# Editing a minibinder against a bacterial acylphosphatase

The target was a bacterial acylphosphatase.

Target sequence: MSRVKLRIRGRVQGVGFRHFARLEAEKYGLVGHTKNRIDGSVEIEVQGDKTSIQSFIGAMHIGPGYAEVGSVEITEIEENPYEKTFRVIF

Starting binder: MIKTLKRFLRELYEEEMKDRKGGEKVYREILRFIEENGGDPDFAFEFMKKLRKMAKKYPEFIEEFEALINMTDYLFFDNNQ

Modelled complex:
């Protein structure tokens, strides 16, 4: 089990990106959260099986229909054993 | 959705902004934008752009603008049918 933080830049806010991310995370059994940042990026932390995380990252490079993903920055971070769901944060 | 957003803005103002220098001015600028543009098809996207511009002008309120961006995206795009 591992945990990563993604910083996704491009036309990614106001396009349903966080809803898309939640559905993908649930599909792969991943936990974590997502929030929008003031600089226009989407921040995602996702934790689970390494293979599932790689699939999730691939989906984030594509995004939902109206998204235009410019870059995806990935950082390994410390696990949180208490997280049980994937949440959209506001 | 506009009513919910205005309620969230009012609560954010009362709890985080009203006792800070410039807080009422910032609140009223945000509220004015919502009231003038709330019926527009592109409102949510334009509002989030407005908030990002306001964060440059009023950097002391960045956290409040970010909270509004997150709530707006949630109401109009992430959780709405």
């Amino acid at each position: 089990m591992s945990r990563v933080k993604l910083r996704i830049r491009g036309r990614v806010q106001g396009v349903g990106f966080r809803h898309f991310a939640r559905l993908e995370a649930e599909k792969y059994g991943l936990v974590g959260h997502t929030k929008n940042r003031i600089d226009g990026s989407v921040e995602i932390e996702v934790q689970g099986d390494k293979t599932s995380i790689q699939s999730f990252i691939g989906a984030m490079h594509i995004g939902p229909g109206y998204a235009e993903v410019g870059s995806v920055e990935i950082t390994e971070i410390e696990e949180n054993p208490y997280e049980k769901t994937f949440r959209v944060i506001f | 959705m506009i009513k919910t957003l205005k309620r969230f803005l009012r609560e954010l103002y009362e709890e985080e902004m009203k006792d800070r220098k410039g807080g009422e001015k910032v609140y009223r600028e945000i509220l004015r934008f919502i009231e003038e543009n709330g019926g527009d098809p592109d409102f949510a996207f334009e509002f989030m752009k407005k908030l990002r511009k306001m964060a440059k002008k009023y950097p002391e309120f960045i956290e409040e603008f970010e909270a509004l961006i997150n709530m707006t995206d949630y109401l109009f795009f992430d959780n709405n049918q």

All structures and changes in binding described here were predicted by computation, and none was confirmed by measurement.

## E64Q

With E64Q, the complex was predicted to form more readily. The edit removed a negative charge from binder helix 4, but neither glutamate nor glutamine made steady contact with the target, so the contacts did not explain the gain. This candidate became the parent, the design on which further edits were made.

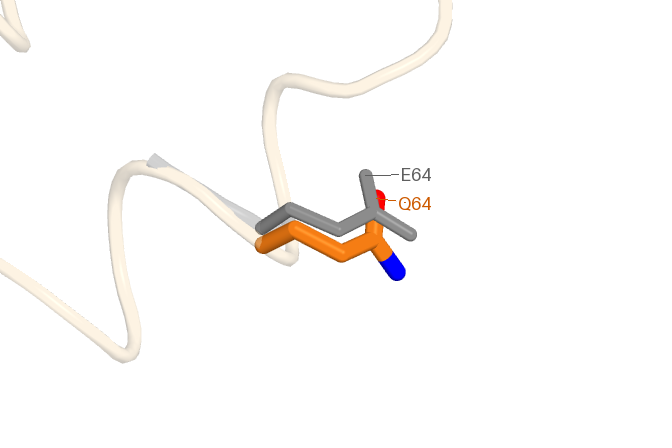
E64Q, with no target residue close enough to draw; close-ups show old side chains in gray, new ones in orange and target residues in blue. Throughout, dashed lines are the polar contacts of just the one model drawn; the text follows the consensus of the predictions, so the two can differ.

## M48F

The predicted outcome of M48F was better engagement of the target. On binder helix 3, methionine had only grazed target G14, whereas phenylalanine rested against Q13 in the same loop. Binder I69 also gained contact with target N36. The rigid ring probably filled the space beside the loop better, and the edit was kept.

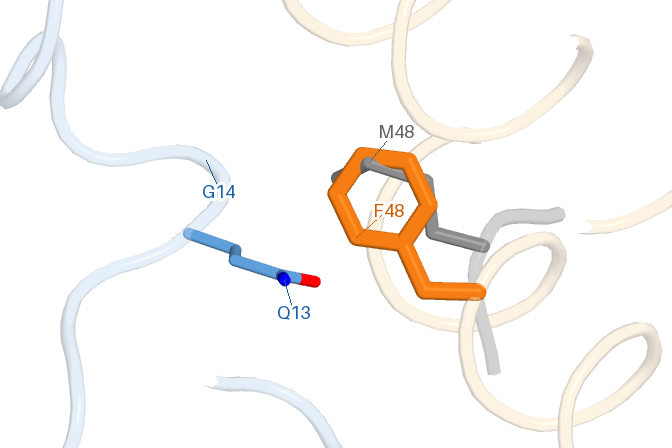
M48F beside target Q13 and G14.

## F45W, R52K and F77L

In silico, F45W, R52K and F77L together lowered affinity sharply, leaving no reliable bound structure. In the parent, binder F45 had brushed target R11, F77 had lain against G14, and R52 had hydrogen-bonded to Q13 and the I38 backbone. Lysine keeps arginine's charge but lacks its broad hydrogen-bonding group. That may have mattered, though no single edit could be blamed. The parent was retained.

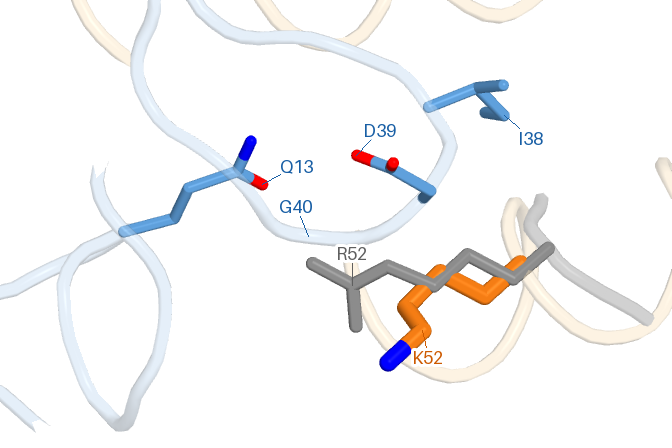
R52K with target Q13, I38, D39 and G40.

## R52S, E66D and F77Q

The candidate carrying R52S, E66D and F77Q was flagged for a large drop in predicted affinity and discarded. It could not be placed on the target with confidence. Binder E66, on helix 4, had formed salt bridges with target K35 and R37 and a hydrogen bond to the I38 backbone. Shortening both it and R52 plausibly put their partners out of reach, while glutamine removed the ring that had covered target G14.

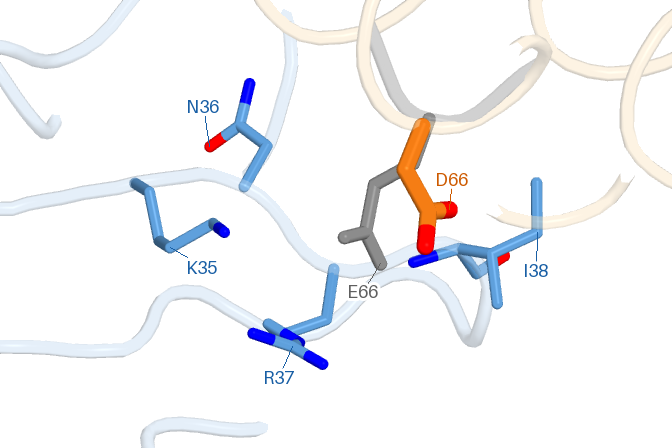
E66D laid onto the parent's pose, near target K35, R37 and I38.

## F45E, F48N and N70H

With F45E, F48N and N70H, the binder was predicted to hold the target far less firmly, and no dependable pose emerged. Binder N70, on helix 4, had hydrogen-bonded to target R18 and the N36 backbone while touching F90. Histidine may have been too bulky there, or replacing two helix 3 rings with polar groups may have weakened packing. The edits were dropped.

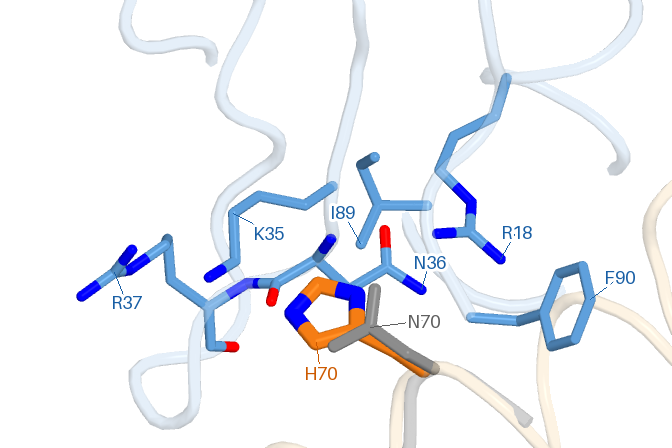
N70H laid onto the parent's pose, near target R18, N36 and F90.

## F77M

Swapped into the parent, F77M greatly impaired predicted binding and was rejected. Methionine on helix 4 still touched target G14, as phenylalanine had. Binder D73 even gained a salt bridge with target R18, and binder D78 a contact with H19. The contacts therefore did not explain the loss, although a flat ring may suit this glycine-rich loop better than a flexible chain.

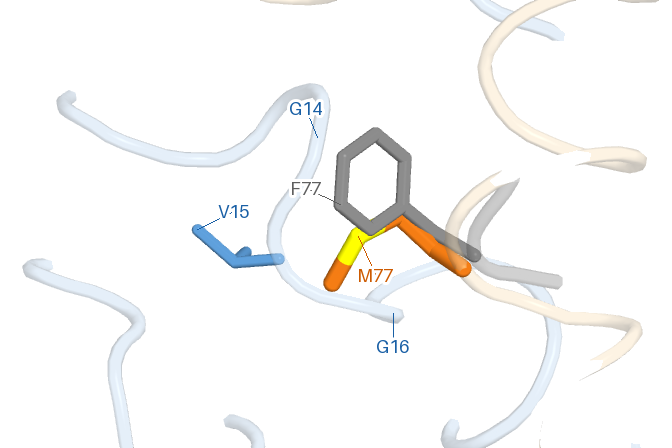
F77M beside target G14, V15 and G16.

## F45R, I62V and N80F

Given F45R, I62V and N80F, the complex was expected to form less readily. Arginine lost the binder's faint contact with target R11, while valine on helix 4 still met I38. Near that helix's end, phenylalanine stayed against target H19 but lacked the hydrogen bond N80 had made through its backbone. Either loss could have contributed, and the parent stood.

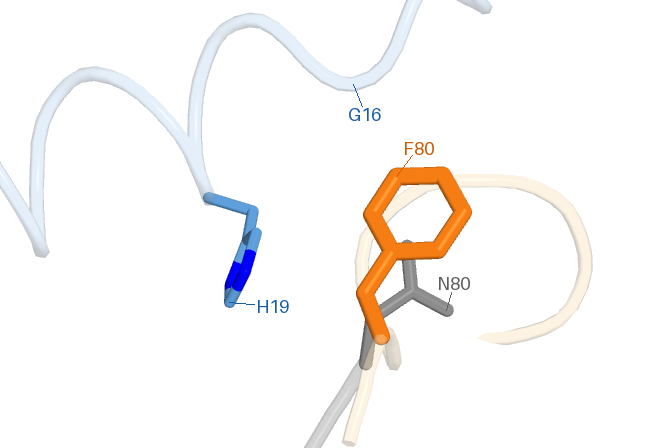
N80F near target G16 and H19.

## R52M, I69Q, D73W and D78E

The modelled outcome of R52M, I69Q, D73W and D78E was a large loss of engagement, with no convincing placement. Binder D73 had hydrogen-bonded to target N36 and the G14 backbone, a snug polar role that tryptophan seemed unlikely to fill. The other edits altered the binder's contacts with target Q13, I38 and R18, so the cause remained uncertain. None was kept.

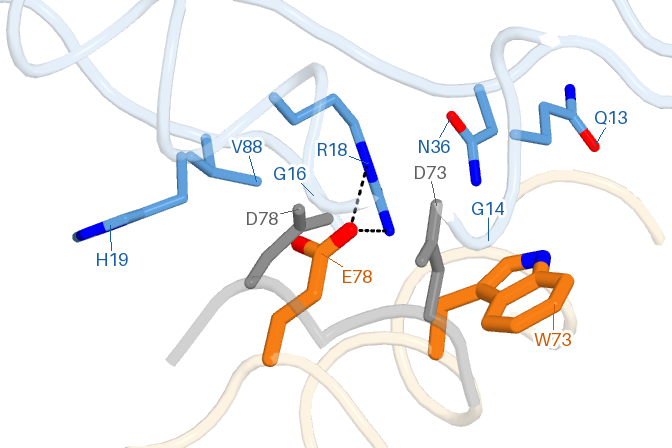
D78E and D73W near target G14, R18, H19 and N36.

## Y74E, F76N and F77Y

In silico, Y74E, F76N and F77Y, all on helix 4, raised affinity. Binder Y74 had simply leaned on target F90. Glutamate preserved that contact and added a salt bridge to R18 and a hydrogen bond to H19. The ring at binder position 77 shifted from target G14 to G16 and H19, while binder N76 newly grazed G14.

Binder D73 gained a salt bridge with target R18 as binder D78 lost its own, and binder E66 lost its bridge to K35. The rearranged acids may have complemented R18 better, but this candidate did not separate the edits. It became the parent.

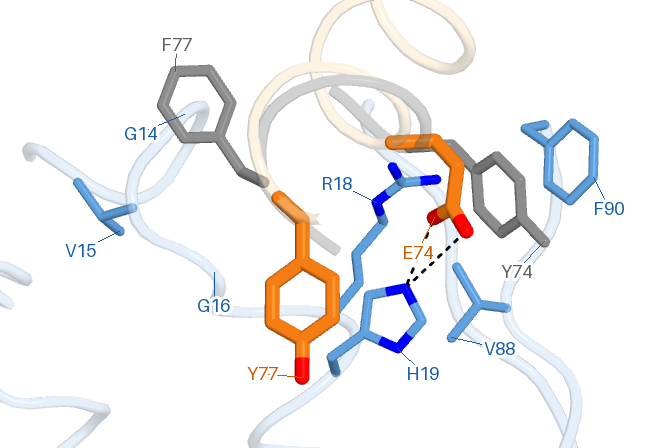
Y74E and F77Y with target G14, G16, R18, H19 and F90.

## F48M, I62T, E74Y and Y77F

The set F48M, I62T, E74Y and Y77F registered a steep fall in predicted affinity and gave no trustworthy pose. It restored the starting residues at binder positions 48, 74 and 77, removing side chains that had engaged target Q13, R18 and H19. Threonine also replaced an isoleucine that had touched target I38. Undoing earlier gains was a plausible cause, and the parent was unchanged.

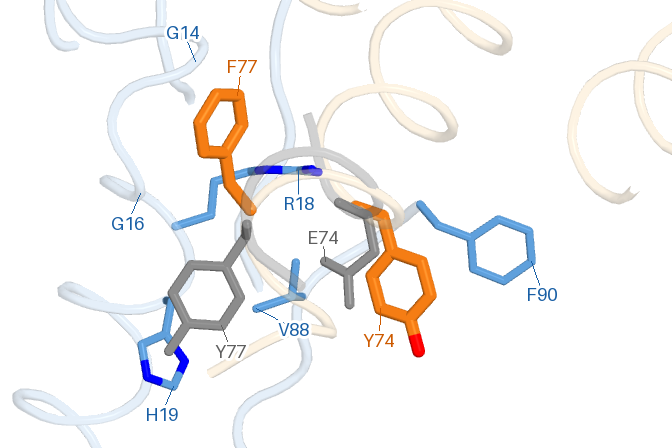
E74Y and Y77F near target G16, R18, H19 and F90.

## F8Y, I62T and N79A

With F8Y, I62T and N79A, the binder was computed to hold the target more firmly. Binder positions 8, on helix 1, and 79, on helix 4, made no lasting target contact before or after. Threonine, branched like isoleucine, remained against target I38. The contacts left the gain unexplained, but showed that a small polar residue was tolerated at position 62. All three edits were carried forward.

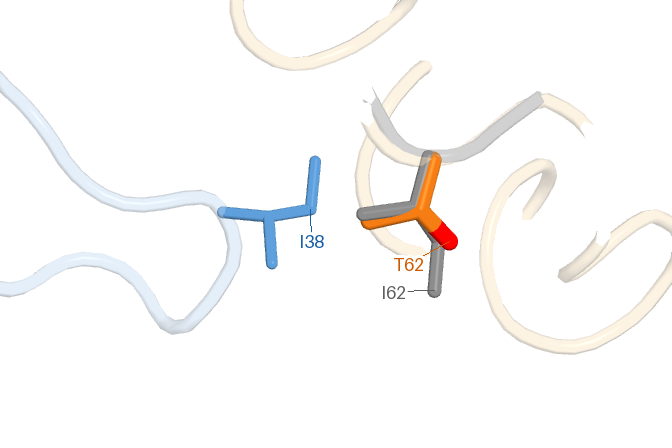
I62T beside target I38.

## R52E, N70P, E74D and Y77W

Introduced into the parent, R52E, N70P, E74D and Y77W severely impaired predicted binding, and the pose became unreliable. R52E reversed a charge beside the target's acidic D39, and proline probably distorted helix 4 where N70 had bonded to target R18 and N36. The other edits shortened the acid and enlarged the ring facing target H19. Any could have contributed, and all were discarded.

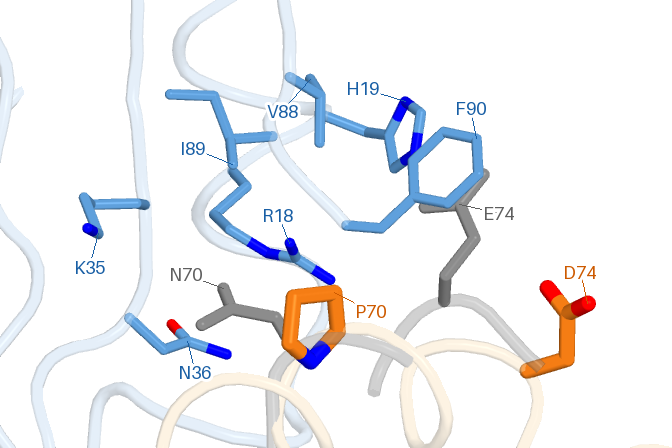
N70P and E74D laid onto the parent's pose, near target R18, H19, N36 and F90.

## D40K, D42N, A44V and D78L

After D40K, D42N, A44V and D78L, the complex was predicted to form more readily. Only V44, on binder helix 3, gained a target contact, a light touch on G14. Binder loop positions 40 and 42 and helix 4 position 78 had no steady partners before or after. Binder E74 stopped packing against target H19 but kept its hydrogen bond, and binder Y77 left G16. These changes offered no clear explanation, and the candidate became the parent.

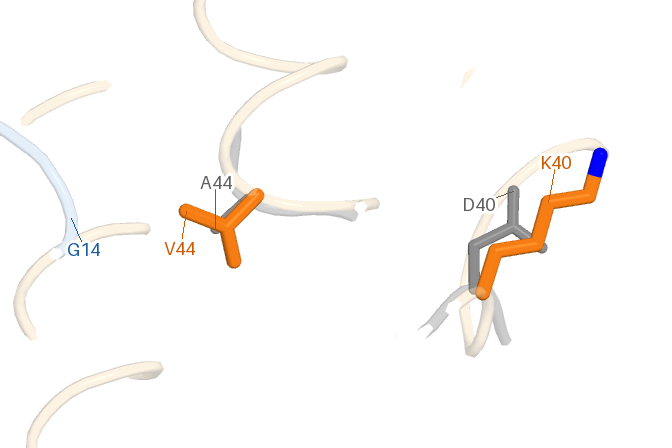
A44V and D40K, with target G14.

## F45G, F48L, A55L and N70D

The computed outcome of F45G, F48L, A55L and N70D was much poorer engagement, in a different pose. Binder position 45 lost its packing against target G14 and V15, position 48 against Q13, and position 55 against I38. Binder D70 formed a salt bridge with target R18 and still touched F90, but lost the bond to N36. The new charge pair apparently could not offset these losses, so the parent stayed.

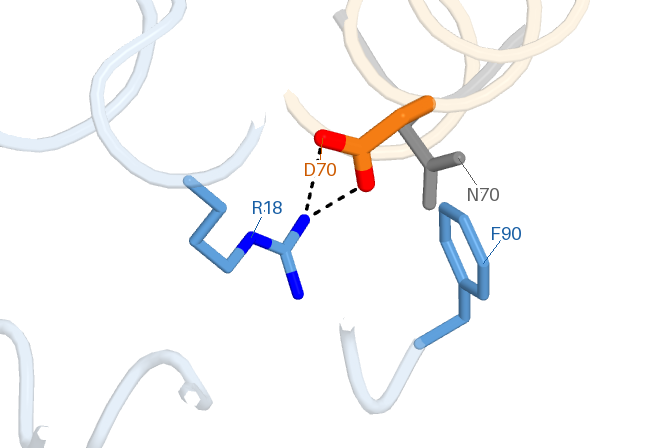
N70D with target R18 and F90, the old binder laid onto the new pose.

## F45E, L51I, N70A and E74K

In silico, F45E, L51I, N70A and E74K cut affinity drastically, with no credible complex. Alanine removed the hydrogen-bonding amide of binder N70, and lysine put a positive charge where target R18 had paired with an acid. On helix 3, glutamate replaced the ring against target G14 and V15, while L51 had only skimmed I38. The effects could not be separated, and the candidate was set aside.

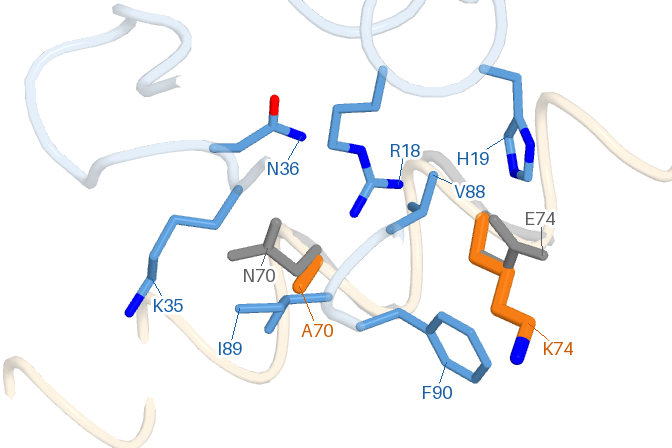
N70A and E74K laid onto the parent's pose, near target R18, H19, N36 and F90.

## E74Y

E74Y alone was flagged for a large decrease in predicted affinity and was not kept. Tyrosine still lay against target F90, but the salt bridge to R18 and the hydrogen bond to H19 disappeared. This reversal isolated binder position 74, suggesting that its polar contacts were worth much more than aromatic packing alone.

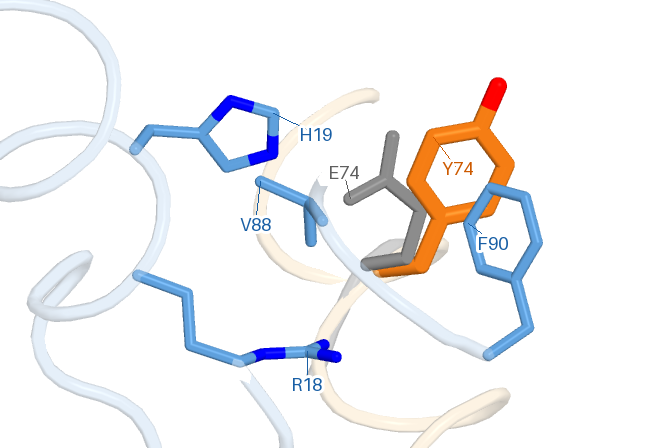
E74Y with target R18, H19 and F90.

## F48T, D73Y and E74F

With F48T, D73Y and E74F, the binder was expected to hold the target much less firmly, and its position could not be modelled reliably. Rings replaced both binder acids paired with target R18, while threonine removed the ring against Q13. Losing the acids was a likely contributor, consistent with E74Y. The parent was retained.

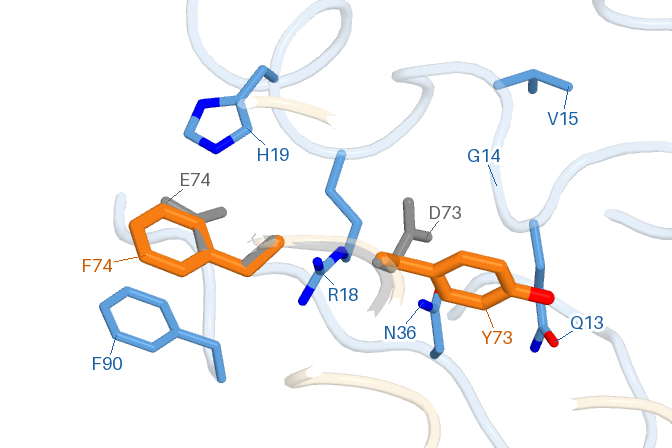
D73Y and E74F laid onto the parent's pose, near target G14, R18, H19 and N36.

## The final design

The best design overall carried F8Y, D40K, D42N, A44V, M48F, I62T, E64Q, Y74E, F76N, F77Y, D78L and N79A. It was predicted to bind far better than the starting binder, with a confidently modelled interface.

Final binder: MIKTLKRYLRELYEEEMKDRKGGEKVYREILRFIEENGGKPNFVFEFFKKLRKMAKKYPEFTEQFEALINMTDELNYLANQ

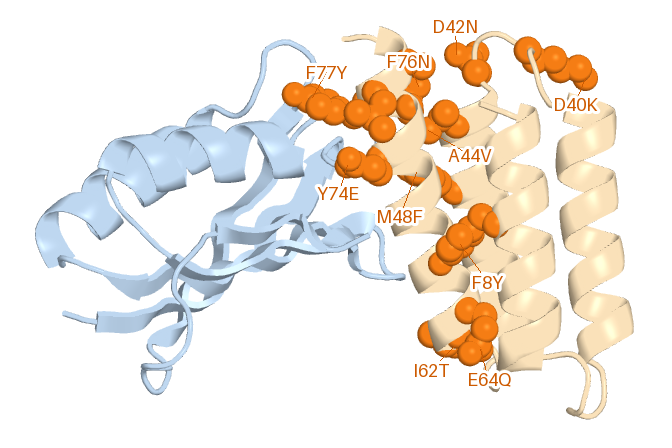
The final complex, with the target in pale blue, the binder in pale orange and side chains that differ from the start as orange spheres.

## What this target wants from a binder

The predictions favored acids on binder helix 4 facing the target's basic residues: D73 and E74 at R18, and E66 at K35 and R37. They also favored keeping the compact amide of binder N70, bonded to target R18 and N36, and the long reach of R52 toward target Q13.

Around these polar contacts, the preferred binder had rings: F45 and F48 against the target's Q13–V15 loop, and Y77 against H19. Binder A55, T62 and I69 surrounded target I38, and binder M71 met F90.

Single edits gave the firmest evidence, favoring phenylalanine over methionine at binder positions 48 and 77, and glutamate over tyrosine at 74. The predictions also argued against replacing binder F45, R52, E66, N70 or D73, though these were changed only alongside other edits. Above all, they favored preserving the acids around target R18 and avoiding bulky rings in their place.